# A nanobody against proteasome assembly chaperone 3

The target is proteasome assembly chaperone 3 from Chironomidae: MPTNNEAFEYLEAFEISGEHTEFVVQKFQNRTLIIITQFNKIGNFYTVKNQVFNDQNALASRSTQIFDIQQKFGPQSIEIEGAVRYLMNFIDTSHEILISLSLKNPEEIEKEILDKIKDVLTKISVLMK

The starting nanobody, numbered sequentially along its chain: QVQLQESGGGLVQPGGSLRLSCAASGRFSEILLMSWFRQAPGKEREFVAVATMDGDVAFYADSVQGRFTVSRDDAKNTVYLQMNSLKPEDTAVYYCAILARNDDKRLALYWGQGTQVTVSS

This is the structural model for those sequences.
């Protein structure tokens, strides 16, 4: 049965450092879809899996979370992949993530822009709970 | 308003093939993304495939990888799901969805009504 806005869905637009930026988040049983675009297109997609490594030391048992990020399409970009890796720390990754980060200036990502995107994702993560 | 119409479902034997279509009509300026998802009886919805209108497939579910293929016809605003080597576990209602820009220049999600696929001896 199709639903409009009955599963968790988030669609909003913001001005982020003068750029019209649109966010789309949709949660499904097997994936969470995240789309962030500043130029009305989908320029890339990445899959993100949360990998958990346990320390075998009996006196200190702790998990280290590492994201496995695989690019599915789009130009290779160390900058965008690094931004994706940074942003995944601020949203619930219990589901595998399918994310597009389609920025207008992907070769030179200003920290202010990235921090504002982080703030929106943090808000969305709270709403999903 | 955007309307989506799925077609091509039916009853098929294990190992068989079906081709689903999803045609978009109505008032919209751009489609950014098309996806297929499915819902089996008593189960929650799951993504099957996600693709751009440029034809890049961002995702196939592990359970269908290598058996299902997305294609499109831009002139008809239609996306297809070719399903080969079908298994009883593929039995579900299949839905298409699009992320498109409407007349108000806002992104919106639109859903089809679904088409039944039944894989049984």
């Amino acid at each position: 049965m199709p639903t409009n806005n009955e599963a968790f869905e988030y669609l909003e637009a913001f001005e982020i450092s003068g750029e019209h930026t649109e966010f789309v988040v949709q949660k499904f049983q097997n994936r969470t879809l995240i789309i962030i675009t500043q130029f009305n297109k989908i320029g890339n997609f990445y899959t993100v899996k949360n990998q958990v490594f346990n320390d075998q030391n009996a006196l200190a048992s702790r998990s280290t979370q590492i994201f496995d990020i695989q690019q599915k399409f789009g130009p290779q970009s160390i900058e965008i992949e690094g931004a994706v890796r940074y942003l995944m720390n601020f949203i619930d990754t219990s589901h595998e993530i399918l994310i597009s980060l389609s920025l207008k200036n992907p070769e030179e990502i200003e920290k202010e822009i990235l921090d504002k995107i982080k703030d929106v994702l943090t808000k969305i993560s709270v709403l999903m709970k | 308003q955007v309307q989506l119409q799925e077609s091509g479902g039916g009853l098929v034997q294990p190992g068989g093939s079906l081709r689903l279509s999803c045609a978009a009509s109505g008032r919209f300026s751009e489609i950014l993304l098309m996806s297929w998802f499915r819902q089996a009886p008593g189960k929650e919805r799951e993504f099957v495939a996600v693709a751009t209108m440029d034809g890049d497939v961002a995702f196939y579910a592990d359970s269908v990888q290598g058996r299902f293929t997305v294609s499109r016809d831009d002139a008809k605003n239609t996306v297809y799901l070719q399903m080969n080597s079908l298994k009883p576990e593929d039995t579900a209602v299949y839905y298409c969805a699009i992320l498109a820009r409407n007349d108000d220049k806002r992104l919106a999600l639109y859903w089809g009504q679904g088409t039944q696929v039944t894989v049984s001896s």

All structures and outcomes here are computed predictions, and none has been checked by experiment.

## CDR3 and the surrounding contacts

The first mutant is D56R/F59L/L99T/L109K. In the starting binder, D56 rests on target F73, F59 on target R31 and L98, L99 on target V24, and L109 on target E9, L11 and Q26. Basically, these changes push predicted binding downward, so the starting design stays.

R56 keeps its partner, L59 trades target R31 for F45, T99 only grazes target V24, and K109 hydrogen-bonds to target Q26. Binder framework residue R45 also loses its hold on target F28 and Q29. Thinner packing may be the cost, but no single change can be blamed.

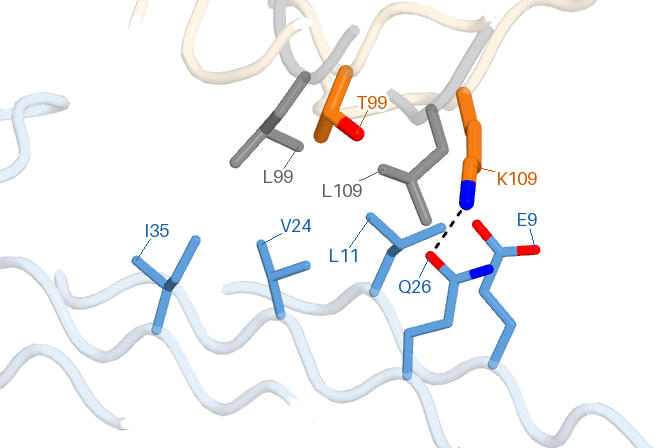
L109K and L99T near target E9, L11, V24 and Q26, with old side chains gray, new ones orange and target residues blue. Dashes in these pictures mark polar contacts in a single prediction; the description keeps to bonds found in a majority of the models.

L107Y replaces a CDR3 leucine that lies against target E22. If the binder is given L107Y, it is predicted to bind the target far worse. The mutant has no reliable placement on the target, so its contacts cannot be read. Perhaps the rigid, bulky ring does not fit where leucine does. L107 stays.

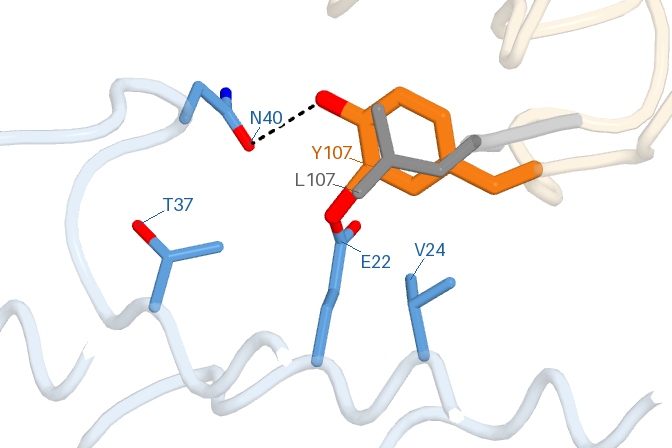
L107Y with target E22, V24, T37 and N40.

L32V/L99V shortens two binder leucines: L32 in CDR1, which touches target K41 and I42, and L99 in CDR3, which touches target V24. With L32V/L99V, the modelled binder grips the target about the same. V32 brushes target N40, K41 and I42, and V99 brushes target V24 and I35. Valine may preserve just enough nonpolar surface, but the pair is not carried forward.

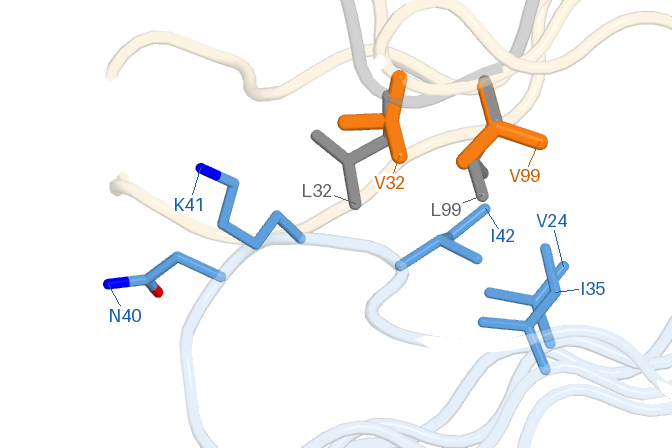
L32V and L99V with target V24, I35, N40, K41 and I42.

L33F/F59Y/L107Q/L109K alters all three CDRs. Beforehand, binder L33 meets target F45, F59 meets target R31 and L98, L107 meets target E22, and L109 meets target E9, L11 and Q26. With these changes applied, predicted binding is reduced, and they are dropped.

The binder shifts on the target. F33 reaches target L33, I35 and I42, and Y59 hydrogen-bonds to target R31, but Q107 and K109 make only faint contact. Binder R101 loses its salt bridge to target E22. The loosening of CDR3 plausibly outweighs the gains elsewhere.

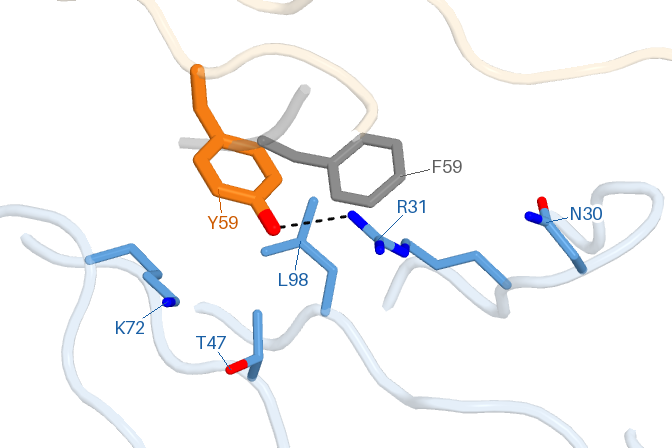
F59Y with target N30, R31, T47, K72 and L98.

L99R/R106N stays within CDR3, where L99 sits on target V24 and R106 hardly reaches target E22. Per the model, the pair probably lowers affinity for the target, so it is set aside. R99 still touches target V24 and adds a hydrogen bond to target Q26, while N106 finds no lasting partner and binder L32 leaves target K41. One hydrogen bond may not repay placing a charge against a nonpolar surface, though the two changes are not separated.

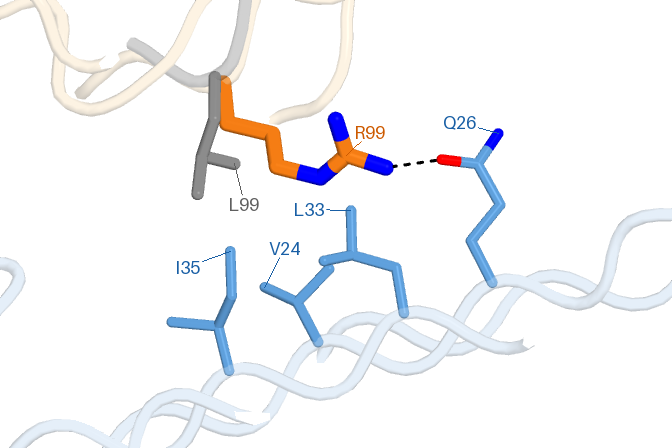
L99R with target V24, Q26, L33 and I35.

R101I/L107D changes two CDR3 residues that share target E22. R101 forms a salt bridge with it and hydrogen-bonds to target N40, while L107 leans on the same glutamate. Once both changes are made, the binder is expected to bind far more loosely. No dependable bound arrangement emerges. A reasonable inference is that removing a positive charge and adding a negative one suits this acidic spot poorly. Neither change is kept.

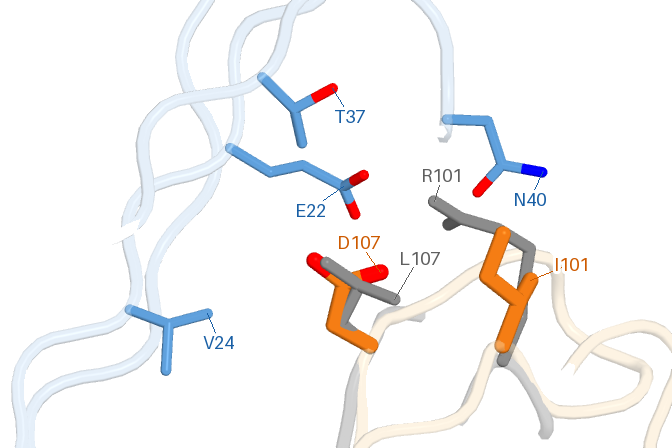
R101I and L107D laid onto the earlier design's pose, with target E22, V24, T37 and N40.

## CDR1 and the surface around target I42

L32A trims the binder leucine that covers target K41 and I42. Basically, L32A pushes computed binding downward from that of the starting design, still the best design so far. Alanine retains only target I42, and binder L109 loses contact with target E9. A methyl group probably covers too little of this target loop, so leucine stays.

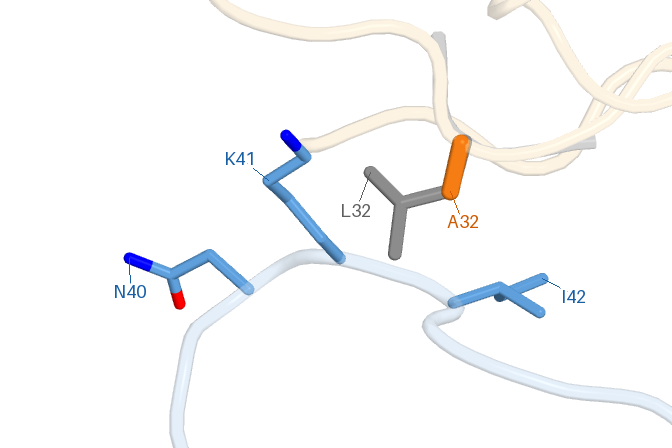
L32A with target N40, K41 and I42.

L33I keeps the size of the binder side chain that touches target F45 but moves its branch nearer the backbone. If the binder is given L33I, the prediction is that it will bind worse. I33 only skims target L33, I35, I42 and F45. In the binder framework, R45 loses target F28 and Q29, and F47 loses its backbone hydrogen bond to target N30. The new shape may disturb how the whole binder sits, and it is not retained.

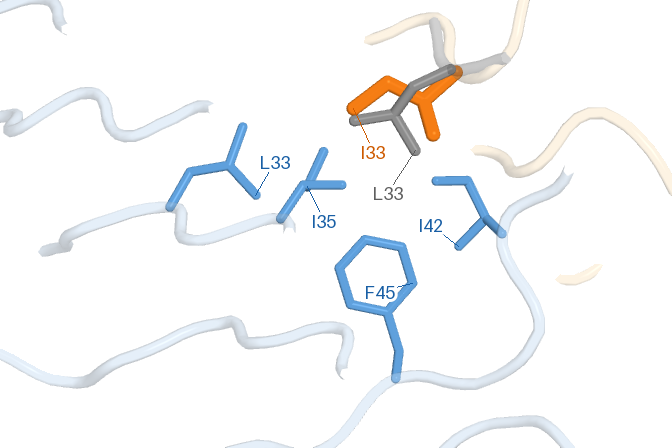
Binder L33I with target L33, I35, I42 and F45.

L32F puts an aromatic ring in place of the binder leucine on target K41 and I42. With L32F, the modelled binder grips the target far worse, and the change is discarded. F32 contacts target N40, K41 and I42, and binder L99 gains target I35, but binder F47 loses target F28 and L109 loses target E9. Making room for the ring may strain distant contacts. Taken with alanine and valine, this suggests that position 32 favors a medium-sized aliphatic side chain.

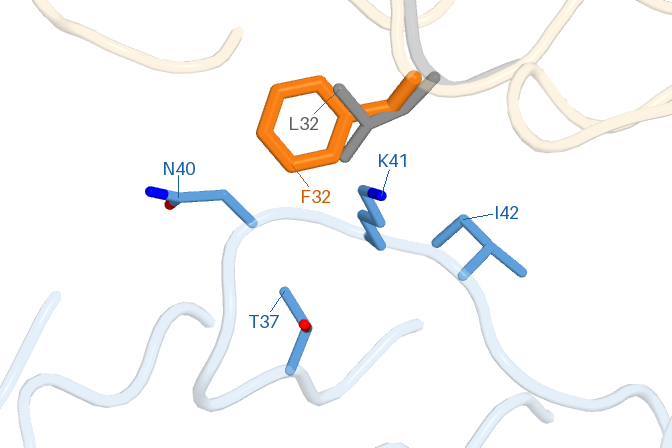
L32F with target T37, N40, K41 and I42.

## The CDR2 and CDR3 flanks

T52I/L109K pairs a change in CDR2, where T52 touches target F73, with one in CDR3, where L109 touches target E9, L11 and Q26. With T52I/L109K applied, predicted binding is enhanced, and this becomes the best design so far.

I52 contacts both target F45 and F73, although binder L33 gives up target F45. K109 forms a salt bridge with target E9 and a hydrogen bond with target Q26. Isoleucine suits aromatic neighbors and lysine suits an acid, so either could contribute. The earlier mutants containing L109K lack this bridge and fare worse, which suggests that its value depends on the accompanying changes.

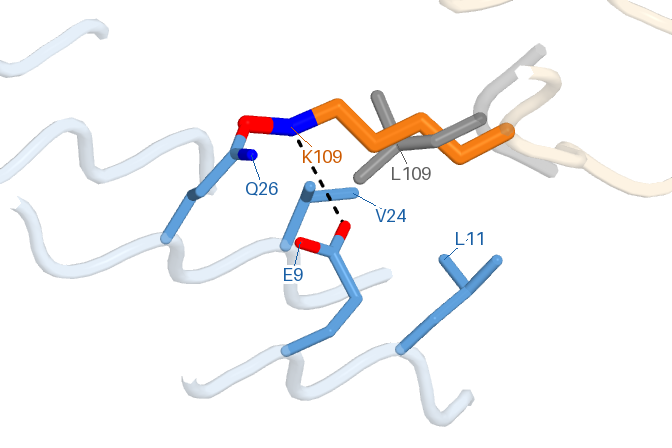
L109K with target E9, L11, V24 and Q26.

K105R, made on this new background, replaces a CDR3 lysine in marginal contact with target E22. Per the model, K105R probably boosts affinity for the target, and it is carried forward. R105 itself only grazes target E22 and N40. Elsewhere, binder framework residue Y95 settles against target M1 and P2 and hydrogen-bonds to the M1 backbone. The local contacts do not explain the gain, which may be indirect.

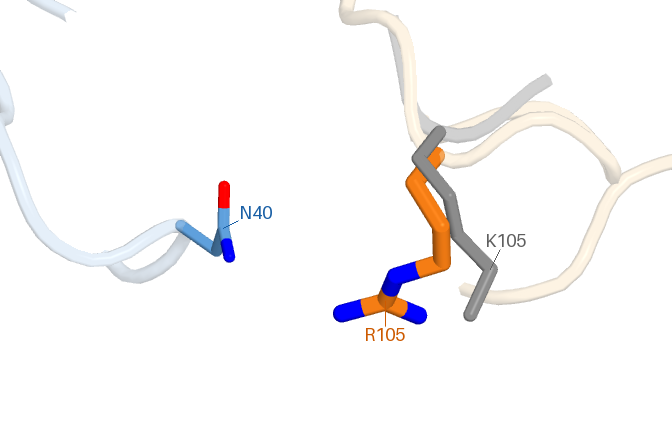
K105R with target N40.

G55P replaces a flexible CDR2 glycine that scarcely meets target F73. Once G55P is in place, the binder is predicted to bind much as before. The proline ring lies against target F73, and binder E44 gains target Q29, while binder W111 loses target Q26. These gains and losses may cancel. The best design so far keeps its glycine.

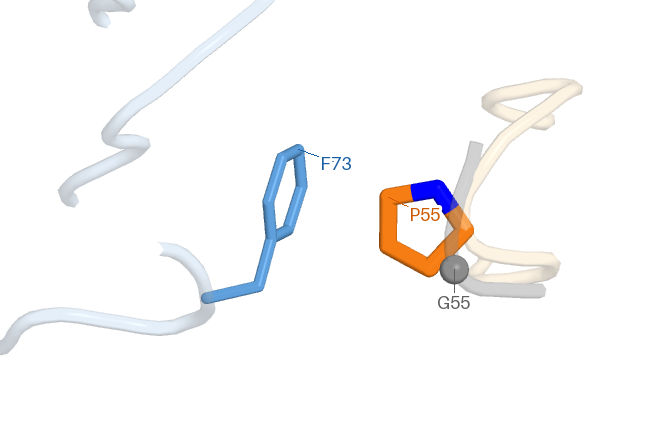
G55P with target F73.

D54E/G55P/A108Y/Y110D combines that proline with three other changes. In the binder, D54 rests on target F73, G55 just reaches it, A108 brushes target L11, and Y110 has no stable partner on the target. Basically, the combination pushes predicted binding upward, and all four changes are kept.

P55 lies against target F73, E54 grazes target I42, Y108 still only brushes target L11, and D110 makes no lasting contact. Binder K109 gains target L11, while binder F47, I52 and F59 lose target L98, F45 and T47, respectively. Since G55P alone is neutral, the benefit presumably needs at least one other change, but the contacts do not reveal which.

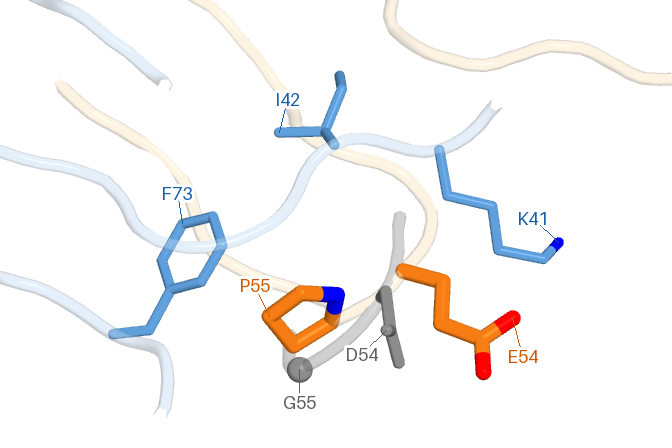
D54E and G55P with target K41, I42 and F73.

E54G removes the new CDR2 glutamate, which touches target I42 only lightly. If the binder is given E54G, it is expected to bind far worse, so E54 stays. G54 makes no steady contact, and binder I52 regains target F45, which hardly accounts for so large a drop. Glycine may make the loop too flexible, or the negative charge may matter at a distance.

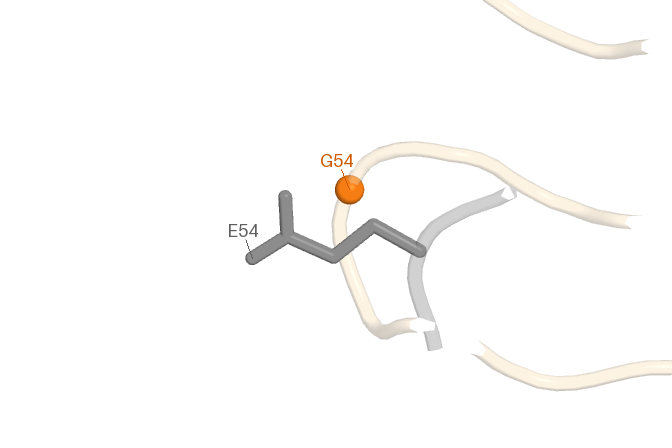
E54G, with no target residue close enough to be drawn.

## The nonpolar surface around target F45

F59R changes a CDR2 phenylalanine that now nestles among target F45, K72, F73 and L98. With F59R, the modelled binder grips the target far worse. Of those partners, arginine keeps only target K72, bringing two positive charges together. Lost nonpolar packing and repulsion probably both contribute, and new contacts from binder F47, I52 and R101 do not compensate. F59 stays.

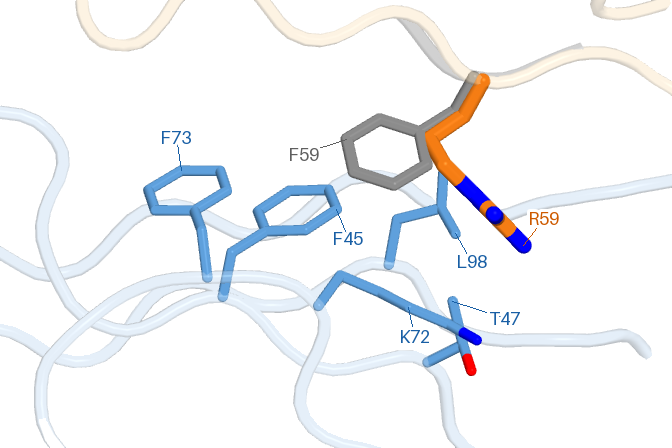
F59R with target F45, T47, K72, F73 and L98.

L33I is tried again, on a background where binder L33 lies against target I35 and I42. With L33I applied, computed binding is greatly reduced, and leucine is retained. I33 keeps both partners, and binder F47 and I52 regain target L98 and F45, but binder K109 loses its salt bridge to target E9. In both backgrounds isoleucine costs contacts elsewhere, suggesting that branching next to the backbone here alters the wider fit.

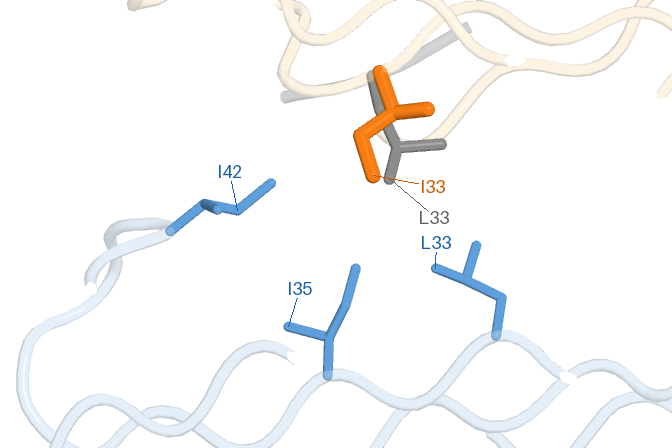
Binder L33I with target L33, I35 and I42.

## The whole interface

The best design overall carries T52I/D54E/G55P/K105R/A108Y/L109K/Y110D. Its interface is modelled with confidence, and it is predicted to bind far better than the start.

Its sequence: QVQLQESGGGLVQPGGSLRLSCAASGRFSEILLMSWFRQAPGKEREFVAVAIMEPDVAFYADSVQGRFTVSRDDAKNTVYLQMNSLKPEDTAVYYCAILARNDDRRLYKDWGQGTQVTVSS

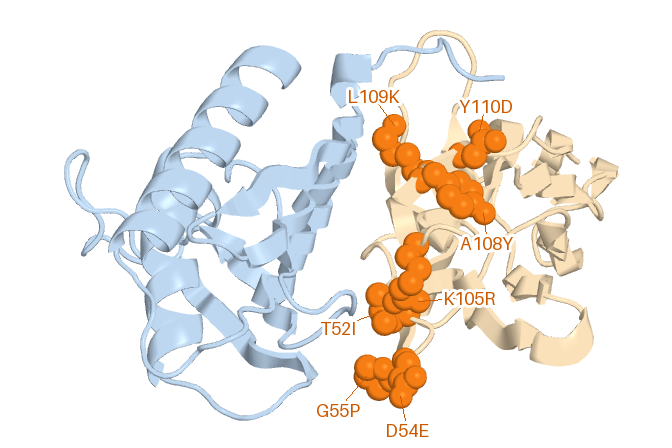
The final complex, with the target pale blue, the binder pale orange and side chains that differ from the start as orange spheres.

The predictions favor nonpolar side chains against the target's nonpolar surface: binder L32 and L33 around target I42 and I35, I52 and P55 on target F73, and an aromatic F59 among target F45, F73 and L98. In CDR3, they favor aliphatic residues at 99 and 107, with positive charges at 101 and 109 to pair with target E22 and E9. Arginine is preferred to lysine at binder position 105, and glutamate to glycine at 54, for reasons the contacts leave open.

Binder framework residues F37, R45, F47 and W111 together cover the target's N-terminal segment and the region around its F28, although no mutant tests them directly.

On the binder, the predictions argue against alanine or phenylalanine at 32, isoleucine at 33, glycine at 54, arginine at 59 and tyrosine at 107, and against making the surface that faces target E22 more acidic.